User: Which surface of the target does this minibinder cover? The target is a PEP-CTERM sorting domain-containing protein from Methylococcaceae.

Target sequence: MKNQLKLLTVAVLASMGAEAYASSVTYVLDQTNVSGFTEPGNFGTVTIEDGVNIFGDSNAVKFTVDVNNEVLRSRPSSPYRNDDALGVQQFGFNLNGISLPSARELNSIRLPTIFDPRSYSVTLNARLDGFGTFAVIDRTFDEERVVDPLVFYIVGIEGDSINSYIAPSTGSASQGNALFAAEIVGFQALIDNSGSTYYKKRPTLVDEGYFATSAGSQPLPPTGDPSAVPLPAAVWMFGAGLMGLLRFTRRRSLAA

Starting binder, 64 residues: MSLENLQKMLKMLQKGLKAFEDAVERAADSGDGPVYEYHKGRKAIRIEYIQQVETKIQAKQAAQ

Here is the predicted structure of the unmutated complex.
């Protein structure tokens, strides 16, 4: 009796699972090349989502690079700048088991065009200060036209997934190799040097730097666990003919 | 970013959205499927940035 109900439930869940292929992971930017910040820290996040349906591709991968504005606070407005933008000027990531075999594959990356014509562009196989060589770097040459978050998509790669982009940087890295790195600009931090032997023991004002995800980092745990009260008695859709099935609401929100 | 600068950014994003909407319409009228999907994706990105800025504006207004 119970095995027949479990079999029906597994068939329904398997069908739903086959359609719901999208997943998401989040990594912390926990390292920096800026002296005086505490490491590991929380300077921002890199969120990667696969199975995205955009640009006519059902297997697109979405990146969201988000600055932690509680730690990297926006610098004051200045009459000598067009805006007080805080954001990501460069973002580097790597390739795991895939390649971008030609310059035409650079069109696989869909960058923001918020400030036409001064958009982000792609540079391949370049260094980010202190964190090694990255396979792909999204960058803008205009620090006044940065965005936070930086959101972009990778399209046109058959069967693409999050795992394609989890790999460490290569080459020499004085701050350590990293899964991701971002140059963040437009913040203001006063670094206390009173305990330093390298500085003149006066505060240093810093408004830009490089921040990275350590190569050994684990993603943050998934958020948004279901409530402690699932559908009653592990309640969910049962096949037709089950007496109790029609009594349950979809959410059991009234029992919460 | 300040509320004033967020509001300036929103205006600029909305202005650029019209250009993407026009490009989608032109591609649809010409029957060019790949160009249509390209501009439709660009429109989707712009809408996403508009929504993010609107959320930040609402958060700033609620904190006042």

Expert: Its two helices and N-terminus cover target loops around F55, D84, I114 and V147, plus strand residues including V151 and Y153. All structures and binding outcomes here are computed predictions, not measurements.

User: Binder Y49, in helix 2, lies against target P112, I114, V147 and V151 and hydrogen-bonds to V151's backbone. Does Y49L strengthen, weaken or preserve binding?

Expert: Weakens, by this estimate, and no reliable pose emerges. Leucine lacks the hydroxyl and probably underfills the site. The start remains the template, the best design so far.

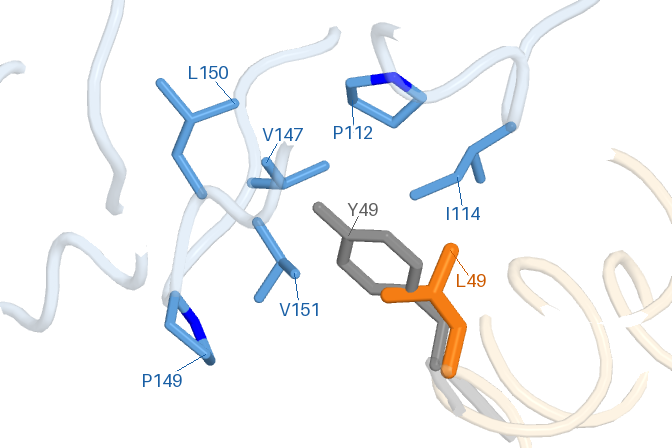
Y49L overlaid on the earlier pose near target P112, I114 and V151, with the old side chain gray, the new orange and target residues blue. In every panel, a dashed line is a polar contact in that particular model; a bond that most other predictions lack is treated as absent in the text.

User: Binder I45 rests on target F55 and Y153. Would binding be better or worse after I45E?

Expert: Far worse, the prediction says, with no trustworthy placement. Burying a charge against those aromatic rings is probably costly.

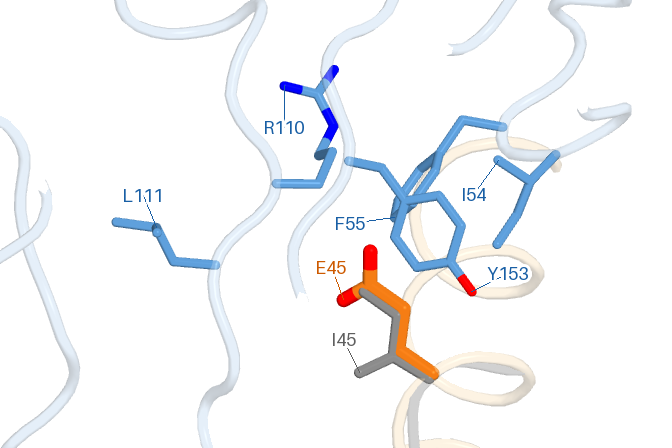
I45E overlaid on the earlier pose, with target F55, R110 and Y153.

User: Binder R42, in helix 2, grazes target F55 and T113. Does R42I tend to improve or spoil binding?

Expert: It tends to improve predicted binding. Isoleucine settles against target F55, and binder M12 gains contact with target I114. A compact hydrophobic group likely suits that ring better than a flexible, charged one. R42I joins the template.

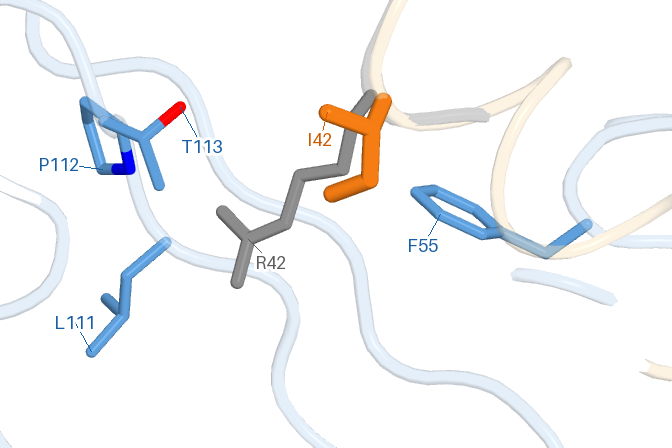
R42I beside target F55 and T113.

User: Neighboring binder G41 just brushes target I54 and F55. With G41A, does the binder hold on differently?

Expert: Yes, it is predicted to lose much of its hold, and its pose is uncertain. The helix may pass too close to the target for even a methyl group.

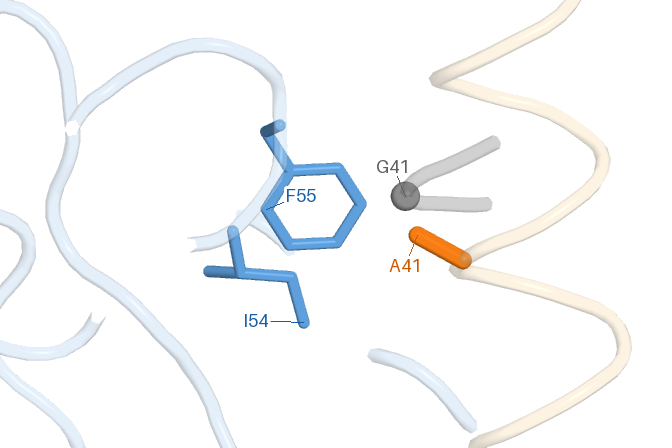
G41A beside target I54 and F55.

User: Binder E48, in helix 2, forms a salt bridge with target K62 and a hydrogen bond with Y153. Which way does E48V move binding?

Expert: Downward: computed binding deteriorates. Valine finds no lasting contact and the pose shifts, with binder M1 trading target S74 and A85 for N82, D84 and E144. Losing the carboxylate's polar partners is the likely cause.

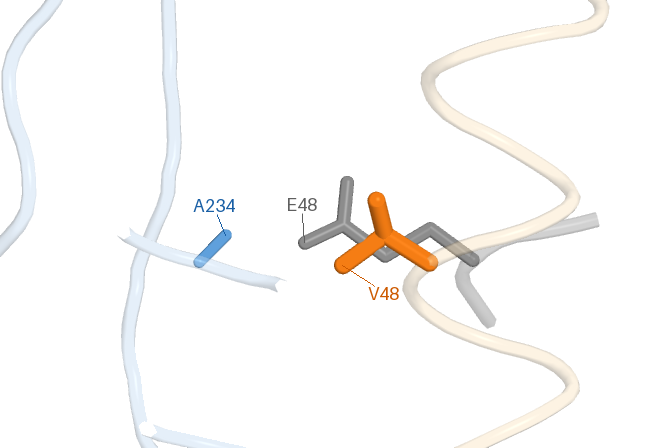
E48V with target A234, the old binder overlaid on the new pose.

User: On the same helix, binder R46 hydrogen-bonds to target T113's backbone. What is your estimate for R46L?

Expert: It greatly weakens predicted binding. Leucine has no steady partner, the binder shifts, and packing against target R110, I114 and F115 suffers. Arginine's hydrogen bond, which leucine cannot supply, may keep the helices aligned.

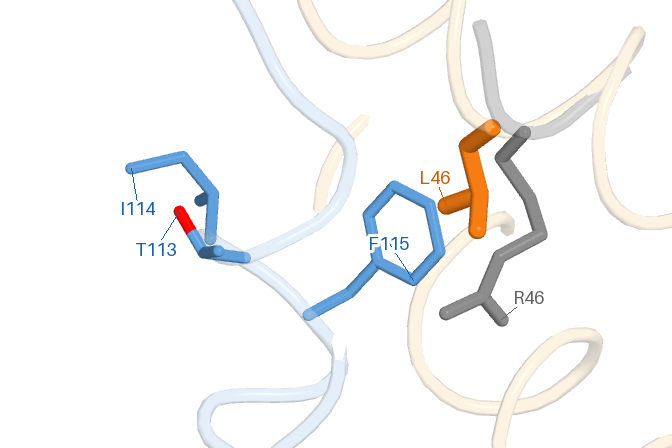
R46L with target T113, I114 and F115.

User: Binder M9, in helix 1, leans on target F115. Better or worse after M9R?

Expert: Far better, as modelled. Arginine keeps that contact and hydrogen-bonds to the backbones of target E144 and V146, although binder M12 leaves target I114. Its long stem apparently replaces methionine while its tip reaches the loop's carbonyls. The template becomes R42I+M9R.

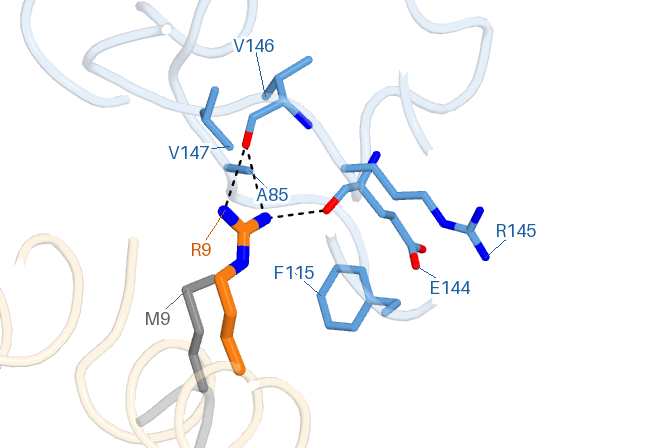
M9R with target F115, E144 and V146.

User: The binder's N-terminal M1 touches target A85, and its backbone hydrogen-bonds to target S74. Does M1K improve or spoil binding?

Expert: It is expected to spoil it badly. Lysine makes no stable contact, and binder S2 and N5 lose their hydrogen bonds to target D84, though binder R9 gains one to that residue's backbone. Methionine's nonpolar packing may pin the terminus down.

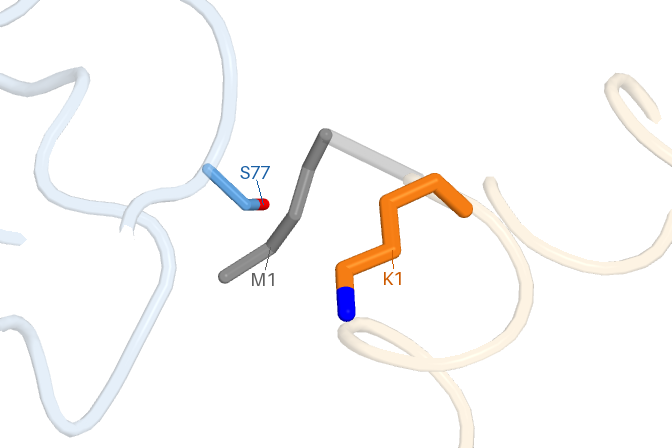
M1K with target S77, the old binder overlaid on the new pose.

User: Binder A44, in helix 2, scarcely reaches target I54. Does swapping in A44I change the hold?

Expert: Not really; the prediction is about the same, so the template keeps alanine. Isoleucine does meet target I54, but the added contact brings no evident benefit.

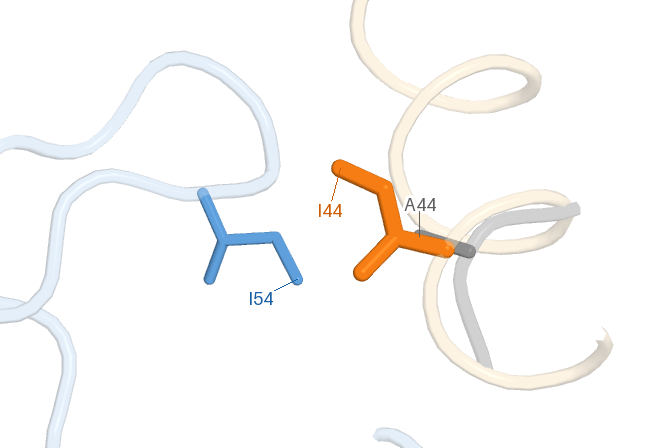
A44I beside target I54.

User: Earlier in that helix, binder E37 sits against target G56. In which direction does E37L take binding?

Expert: No clear directional change is predicted. Leucine touches the same glycine, suggesting that charge matters little here. The template stays.

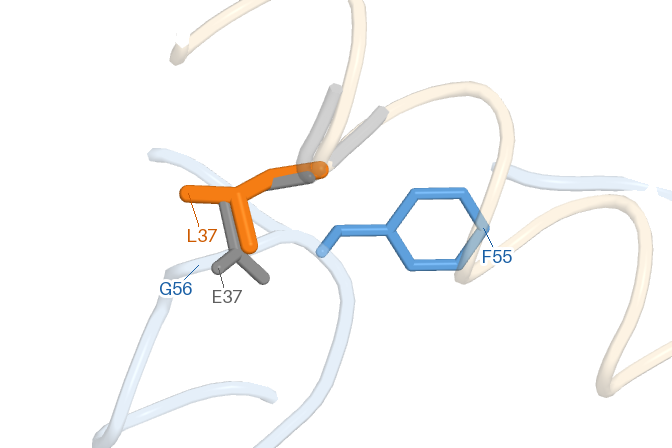
E37L with target F55 and G56.

User: Binder I45 now contacts target F55, R110 and Y153. Does I45Y strengthen, weaken or preserve binding?

Expert: Weakens it greatly, by this estimate. Tyrosine hydrogen-bonds to the backbones of target R110 and V151 and presses against both, plus L111, P112 and Y153. Yet both it and binder Y38 lose target F55. The contacts alone don't explain so large a drop; as with glutamate, a polar group of the wrong shape may fit poorly.

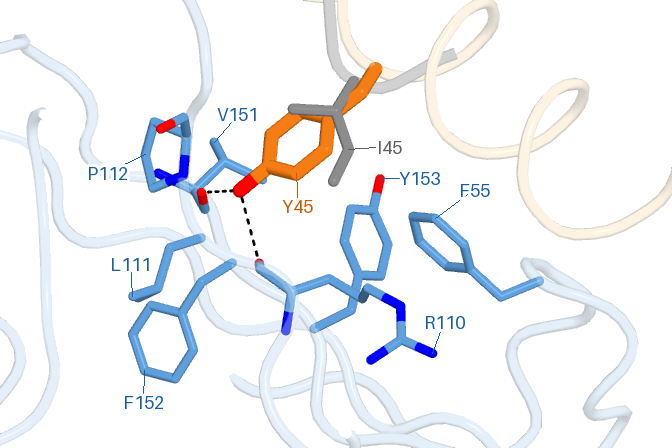
I45Y among target F55, R110, V151 and Y153.

User: Binder F20, in helix 1, only skims target T113. Would F20D bind better or worse?

Expert: Better, by prediction. Aspartate has no persistent target contact, and binder N5 loses its packing against target D84, so the contacts leave the gain unexplained. F20D enters the template.

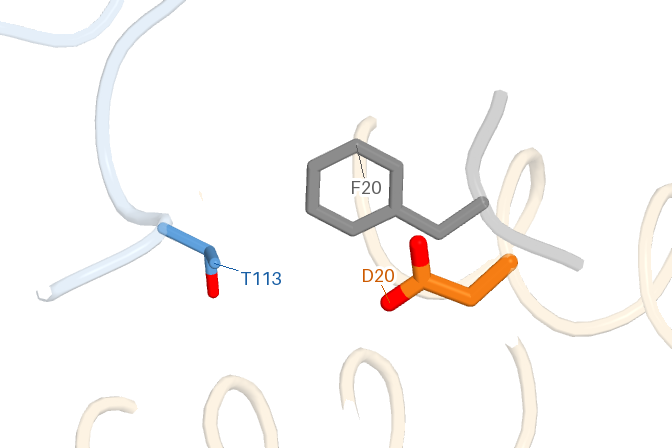
F20D with target T113.

User: Back at binder G41, lightly touching target I54 and F55, does G41S tend to help or spoil binding?

Expert: It tends to spoil modelled binding severely, leaving no dependable pose. Together with alanine, serine suggests there is no room for a side chain.

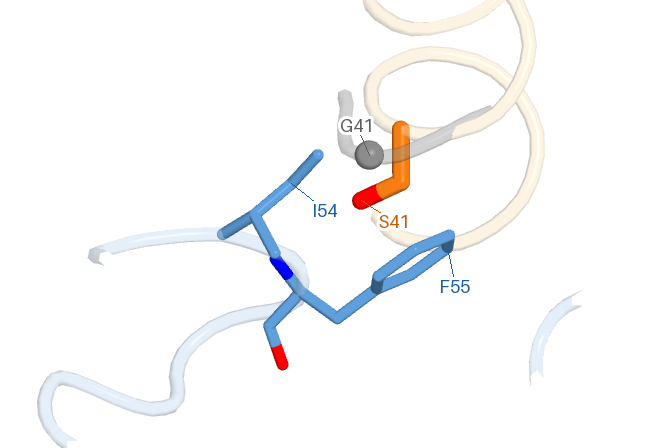
G41S beside target I54 and F55.

User: Binder N5, in helix 1, hydrogen-bonds to target D84. Does the N5T design hold on any differently?

Expert: Not really; its expected hold is similar. The pose shifts, but threonine also bonds to target D84, and binder M1's backbone bonds to target S74. A hydroxyl seemingly stands in for the amide. The template keeps asparagine.

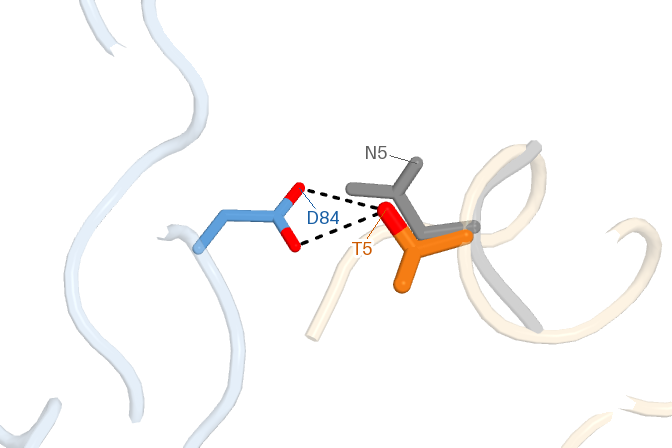
N5T with target D84, the old binder overlaid on the new pose.

User: Binder S2, in the N-terminal loop, hydrogen-bonds to target D84 through both backbone and side chain. Which direction for S2L?

Expert: Downward: predicted binding deteriorates. Leucine lies against target S77 and S78 in a shifted pose, binder N5 loses its bond to target D84, and binder M12 leaves target F115. The new packing probably cannot repay the lost hydrogen bonds.

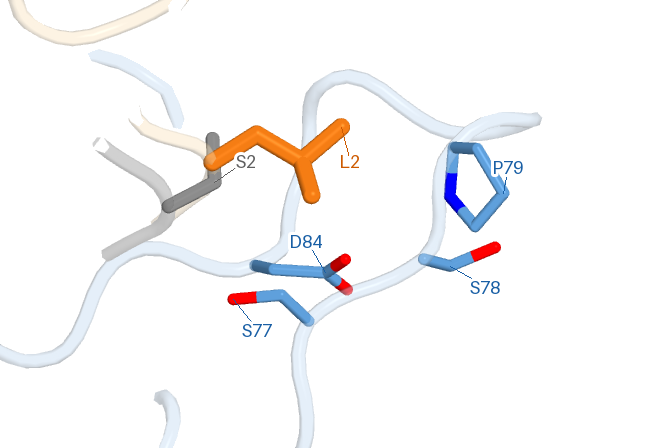
S2L with target S77, S78 and D84.

User: Which design is best overall?

Expert: M9R+F20D+R42I, which has a confidently modelled interface and is predicted to bind far better than the start.

Its sequence: MSLENLQKRLKMLQKGLKADEDAVERAADSGDGPVYEYHKGIKAIRIEYIQQVETKIQAKQAAQ

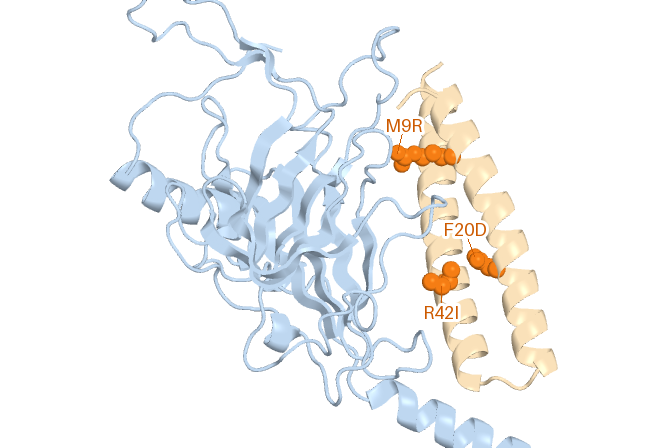
The whole complex, target pale blue and binder pale orange, with the M9R+F20D+R42I side chains as orange spheres.

User: What does this target want from a binder?

Expert: The predictions favor a close-fitting hydrophobic center on helix 2: isoleucines at binder 42 and 45 against target F55, glycine at binder 41, and tyrosine at binder 49 reaching target V151. Around it they favor specific polar links: binder R9 to the target's E144 and V146 backbones, binder R46 to target T113's backbone, and binder E48 to target K62 and Y153. The N-terminus does best with methionine at 1 and small hydrogen-bonding residues at 2 and 5 facing target D84. Aspartate is preferred to phenylalanine at binder 20 for unclear reasons, while 37 and 44 tolerate the substitutions tried.

They disfavor adding a side chain at binder 41, charge or aromatic bulk at 45, lysine at 1, and aliphatic replacements that remove hydrogen bonds at 2, 46, 48 or 49.